Tuning a minibinder against a MarR family regulator

The starting design is an 82-residue helical minibinder that lays its second and third helices against a MarR family transcriptional regulator from Streptomyces pseudovenezuelae. All structures and binding effects described here come from computation, not experiment.

Target sequence: MADPSECPAASGGLLPPELHAWMLMRAVTGAVEQELRSVVKERLDVSHDEFLVLSLLAAHPGQALRMTQIAELLGRPKTRLTYQIACLQHVGLVNRRSVCGDKRGIEVALTEKARRLLEEASEALAETVKEALGRSMGPAQCKAVSALMPDLAAEKAPE

Starting binder: HKEEEEEEEEKLFERAEEKAKEKFKKLLEKSGSKDVEKEEFIEFMEEFEEKVEEVTDSEELGDKAEQVIMDFADKFLEAKSQ

The predicted pose of the binder on its target:
């Protein structure tokens, strides 16, 4: 294990420590994504980008979000997101609806079909993530990451 | 006057929508519908969105444009599934 005093936090590294930390986080998330793609395809028959939409909706209270909120949270161009939402609706995983009396645009919500599929896949998804993270990060490191993003950590998955 | 400006913007929006519908029809006919690439369709929708932004800042017309874009996407996916 790398000693914290041996980390490239020392001044004079080629790149700033913040950029190095970002690259390590990206490598960890990429490894997890790679492991998830096959389970997501097998259980949900959607692309990774479509799965991120479903995951975001599932994590939000009410399991619905405005199109603009989804685009902002995922950093995705609105027109590209619109196409992905149409694809998800075409296969029955989300519904688009106007909010009654609200001119702020379209709300996207999980369907009952999507909820059932996500619940059925939940154990396999959780196991995949835990195993992929375990290869990249130990328990102490997972705890430290959770401490950096307390809003996300507060949304614990029920067991 | 505000009323005249809003009427002009609505006419410009309707014209942009009509042109987009004609272009969409040609897009599907040109490629036999099933051969239209996802990226070509997305570029078409982005062009429409840009034209709407040129003619109006209205939230109401912006919301209507989003509905038009969703309708294009639904029809595109329907055409490809047949």
């Amino acid at each position: 294990m790398a000693d914290p005093s041996e980390c490239p936090a020392a001044s004079g590294g080629l790149l700033p420590p913040e950029l190095h930390a970002w690259m390590l986080m990206r490598a960890v998330t990429g490894a997890v994504e790679q492991e998830l793609r096959s389970v997501v395809k097998e259980r949900l028959d959607v692309s990774h980008d479509e799965f991120l939409v479903l995951s975001l909706l599932a994590a939000h209270p009410g399991q619905a979000l405005r199109m603009t909120q989804i685009a902002e949270l995922l950093g995705r161009p609105k027109t590209r997101l619109t196409y992905q939402i149409a694809c998800l609706q075409h296969v029955g995983l989300v519904n688009r609806r106007s909010v009654c009396g609200d001119k702020r645009g379209i709300e996207v919500a999980l369907t009952e079909k999507a909820r059932r599929l996500l619940e059925e896949a939940s154990e396999a998804l959780a196991e995949t993530v835990k195993e992929a993270l375990g290869r990249s990060m130990g328990p102490a490191q997972c705890k430290a990451v959770s401490a950096l993003m307390p809003d996300l950590a507060a949304e614990k998955a029920p067991e | 006057h505000k009323e005249e400006e809003e009427e002009e913007e609505e006419k410009l929006f309707e014209r942009a929508e009509e042109k987009a519908k004609e272009k969409f029809k040609k897009l599907l006919e040109k490629s036999g519908s099933k051969d239209v690439e996802k990226e070509e369709f997305i570029e078409f929708m982005e062009e429409f969105e840009e034209k709407v932004e040129e003619v109006t800042d209205s939230e109401e017309l912006g919301d209507k444009a989003e509905q038009v874009i969703m309708d294009f996407a639904d029809k595109f996916l329907e055409a490809k599934s047949q």

Binder residues K38, F41, I42, M45, F76 and L77 gather around target Y83, with L77 also reaching target A86, C87 and H90. Binder I69 and M70 rest against target T82, and E46 and E49 meet target T79. Salt bridges join binder E39, E66 and D74 to target R80, K78 and R96, respectively. Substitutions are always in the binder, and each variant is built on, and compared with, the current lead.

1. M70→F comes out ahead in the prediction and becomes the current lead. The methionine touches target T82 and R96; the phenylalanine keeps both and adds M67, I85 and I106. The broad ring probably fills a largely hydrophobic patch that the slimmer side chain leaves partly uncovered.

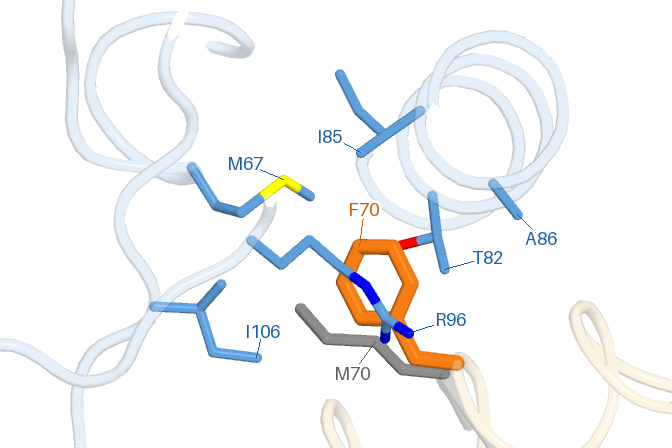
M70→F amid target M67, T82, I85, R96 and I106, with the old side chain gray, the new one orange and target residues blue. Each close-up shows one of several predicted models, with close polar atoms joined by dashes; the text counts only contacts that most of the models share.

2. With K38→M and E78→P, predicted binding is much weaker, and both are dropped. Binder K38 lies against target Y83, while E78 only grazes target H90. The variant cannot be placed reliably on the target. Proline may disrupt helix 3, but its effect cannot be separated from that of losing the lysine.

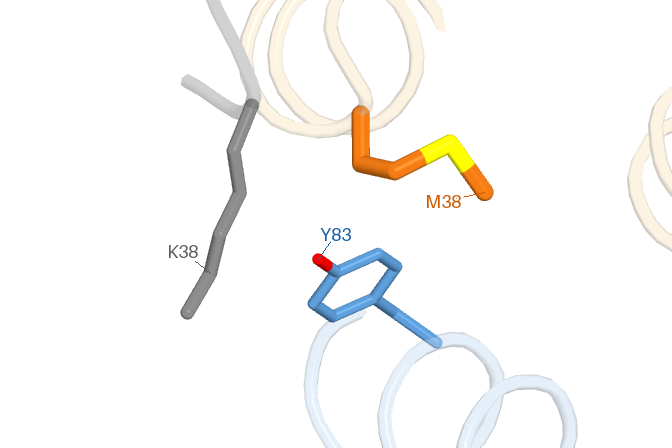
K38→M beside target Y83.

3. A73→E with L77→E falls far behind in the prediction and is discarded. Binder A73 sits at the edge of target A86, and L77 covers target Y83, A86, C87 and H90. No dependable complex emerges, plausibly because carboxylates are costly to bury against this mostly nonpolar surface, though either substitution could be responsible.

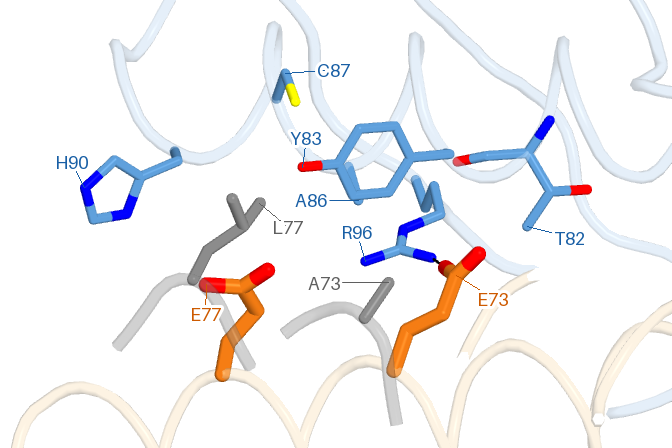
A73→E and L77→E near target Y83, A86, C87 and H90.

4. Predicted binding is stronger with E46→D, which joins the current lead. The glutamate simply leans on target T79, whereas the aspartate also hydrogen-bonds to it. Binder E49 loses its own hydrogen bond to T79, so the shorter side chain may be the better-placed partner for that threonine.

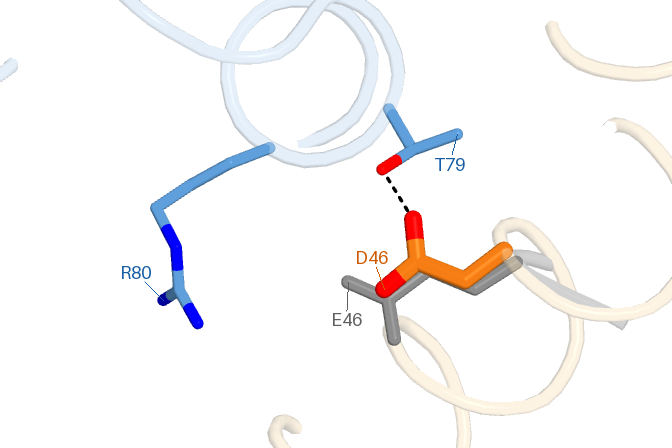
E46→D next to target T79 and R80.

5. Q67→E comes out behind in the prediction and is not kept. The glutamine lies against target I106, which the glutamate hardly reaches, and binder E66 loses contact with target M67. The two side chains are nearly the same size, so the added charge seems a poor match for this nonpolar neighbor.

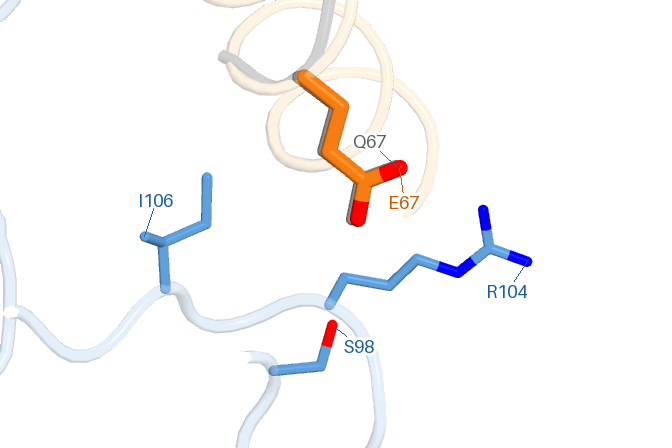
Q67→E near target S98, R104 and I106.

6. M45→E makes predicted binding much weaker, so the methionine stays. It nestles against target T79 and Y83, and with glutamate there is no trustworthy docking arrangement. The likely cause is a charge forced into the greasy cluster around the tyrosine.

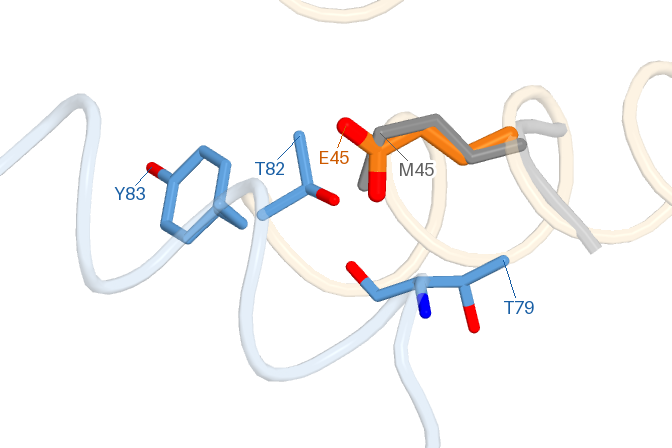
M45→E facing target T79, T82 and Y83.

7. E49→T leaves the design behind in the prediction and is set aside. Even without its hydrogen bond, the glutamate rests on target T79, while threonine only brushes it. A short, branched side chain probably lacks the reach, and it is also less suited to a helix.

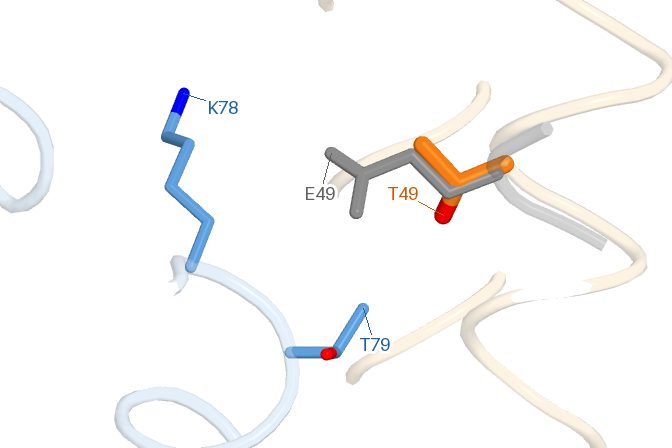
E49→T near target K78 and T79.

8. For I42→G, predicted binding is much weaker, and the current lead stands. The isoleucine contacts target R80 and Y83; without it, the binder finds no convincing position. Glycine removes that hydrophobic bulk and may loosen helix 2 as well.

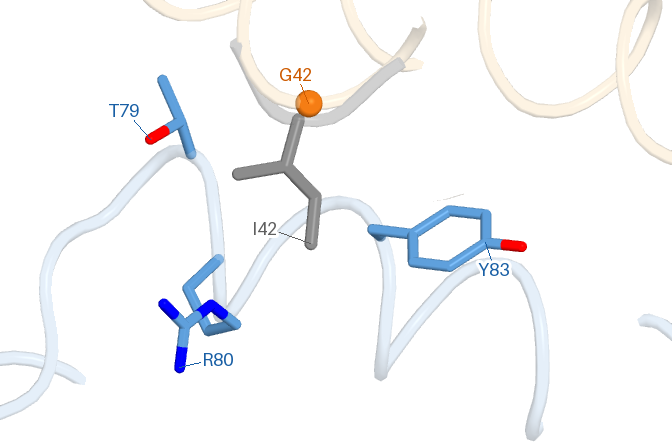
I42→G opposite target T79, R80 and Y83.

9. K26→A and M45→L together come out behind in the prediction, and neither is retained. Position 26, in helix 1, has no consistent contact with the target in either form. Leucine at 45 keeps target T79 but loses Y83, suggesting that methionine's length and flexibility matter, although the alanine could contribute.

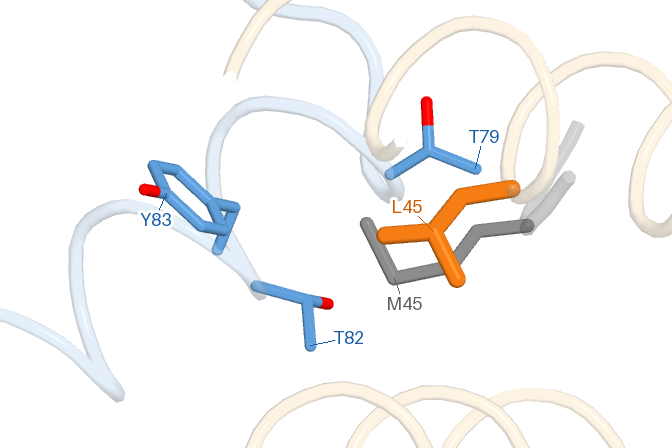
M45→L beside target T79, T82 and Y83.

10. Predicted binding is much weaker with E66→H and L77→F, and the pair is dropped. In the current lead, binder E66 touches target M67 and I106; the histidine meets target K78 instead. Phenylalanine keeps the leucine's contacts with target Y83, A86 and C87 and adds H90. Losing an acid near a lysine, or crowding by the ring, might hurt, but the contacts do not explain so large a setback.

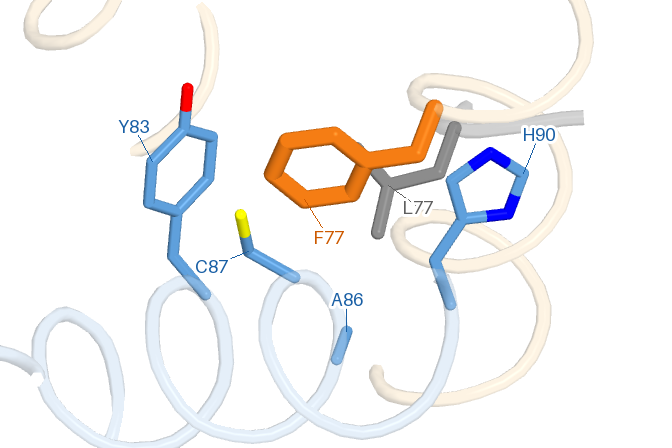
L77→F against target Y83, A86, C87 and H90.

11. The variant with F41→R and Q82→M falls behind in the prediction and goes no further. Binder position 82 has no lasting contact before or after. Arginine preserves the phenylalanine's contact with target Y83 and adds a hydrogen bond, but binder F76 loses touch with that tyrosine. The bond may not repay the disturbance to the aromatic cluster.

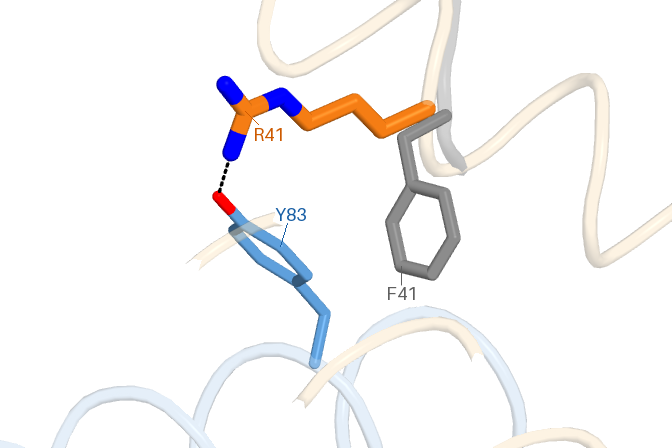
F41→R alongside target Y83.

12. E49→D with D74→E gives weaker predicted binding, leaving the current lead unchanged. Aspartate at 49, like threonine, scarcely reaches target T79. Glutamate at 74 trades the salt bridge to target R96 for a hydrogen bond to target Q89. Binder Q67 picks up a hydrogen bond to R96, while F70 gains target A86 but loses M67 and I106. Either substitution could account for the decline.

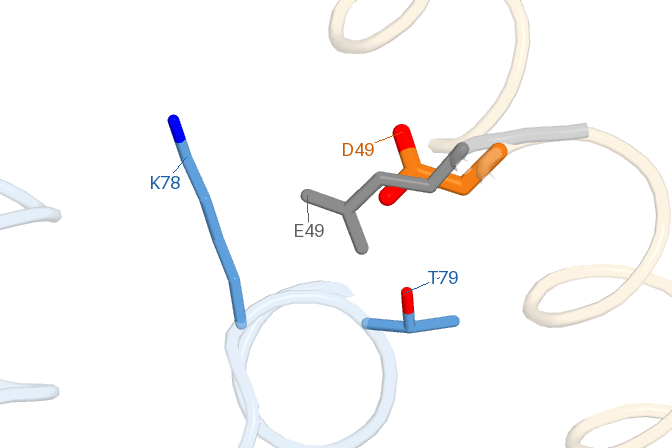
E49→D near target K78 and T79.

13. E49→Q and I69→L come out ahead in the prediction, and both enter the current lead. Glutamine maintains the glutamate's contact with target T79, without the charge. The isoleucine rests on target T82, whereas leucine only skims T79 and T82. Elsewhere, binder D63 gains contact with target G105, and E66 hydrogen-bonds to the backbone of target I106. A small resettling of helix 3 may explain the gain, which cannot be assigned to either substitution alone.

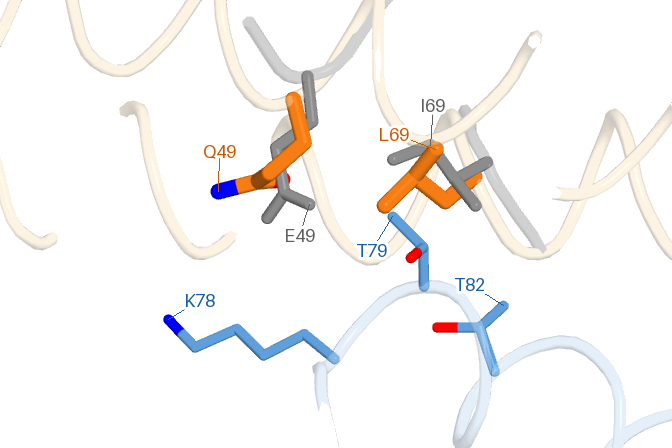
E49→Q and I69→L near target K78, T79 and T82.

14. With I42→L and V68→T, predicted binding is about the same, and the pair is not adopted. Leucine meets target R80 and Y83 as isoleucine does, and position 68 stays essentially clear of the target. Binder M45 gains target T82, and K38 moves away from the like charge of target R80. However, the salt bridge from binder E39 to R80 and E66's bond to the target backbone both go, so the changes may cancel.

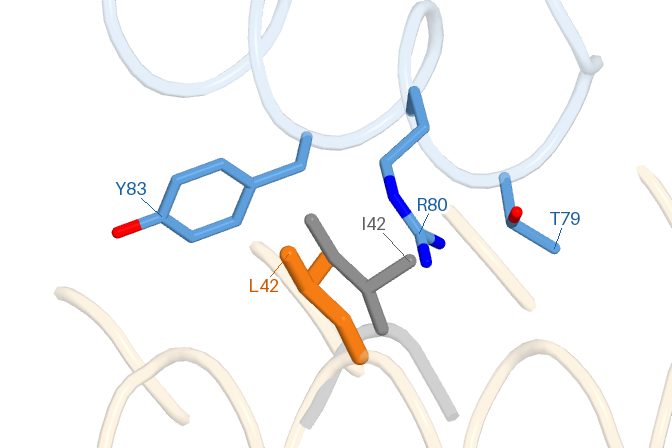
I42→L against target T79, R80 and Y83.

15. M45→Y with Q67→M comes out behind in the prediction and is not kept. The tyrosine retains target Y83 and hydrogen-bonds to its backbone and to target T82, but gives up T79. Binder Q67 by now hydrogen-bonds to target S98 as well as touching I106, and methionine holds neither. Binder L77 gains target H90, while K38, E39 and I42 all part from target R80. The bulky ring may displace helix 2, though losing the glutamine could matter as much.

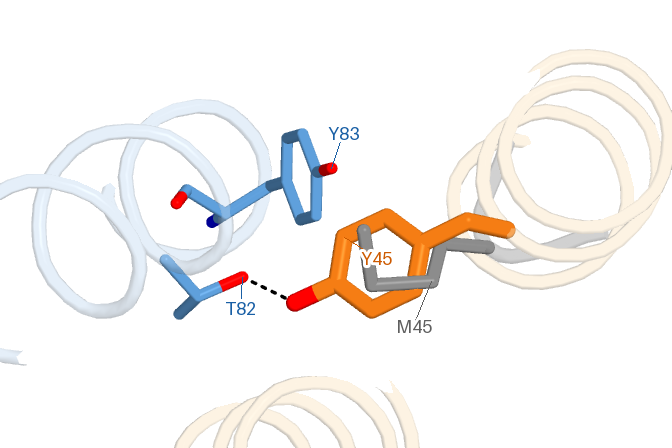
M45→Y near target T82 and Y83, with the old binder superimposed on the new pose.

The best design overall is variant 13, carrying M70→F, E46→D, E49→Q and I69→L. Its predicted binding is much stronger than the starting design's, and its interface is modelled with confidence.

Final binder: HKEEEEEEEEKLFERAEEKAKEKFKKLLEKSGSKDVEKEEFIEFMDEFQEKVEEVTDSEELGDKAEQVLFDFADKFLEAKSQ

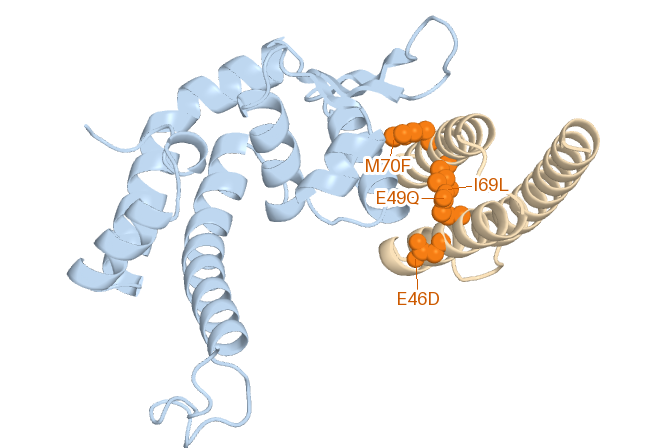
The final complex, with the target pale blue, the binder pale orange and the side chains that differ from the start as orange spheres.

Against this target, the predictions favor two largely hydrophobic anchors. One surrounds target Y83 with binder F41, I42, M45, F76 and L77; methionine fares best of the residues tried at 45, and leucine appears acceptable at 42. The other is an aromatic ring at binder position 70, spanning target M67, T82, I85, R96 and I106.

Around them, the favored design meets target T79 with a short hydrogen-bonding aspartate at 46 and a longer polar side chain at 49. It keeps neutral glutamine at 67 for target S98 and I106, E66 for the I106 backbone, and the acids E39 and D74 for target R80 and R96.

The predictions argue against charge in the Y83 cluster or at 67, glycine at 42, short side chains at 49 and, less certainly, proline in helix 3. An extra hydrogen bond or a larger ring is no assurance of stronger predicted binding when existing contacts are lost along the way.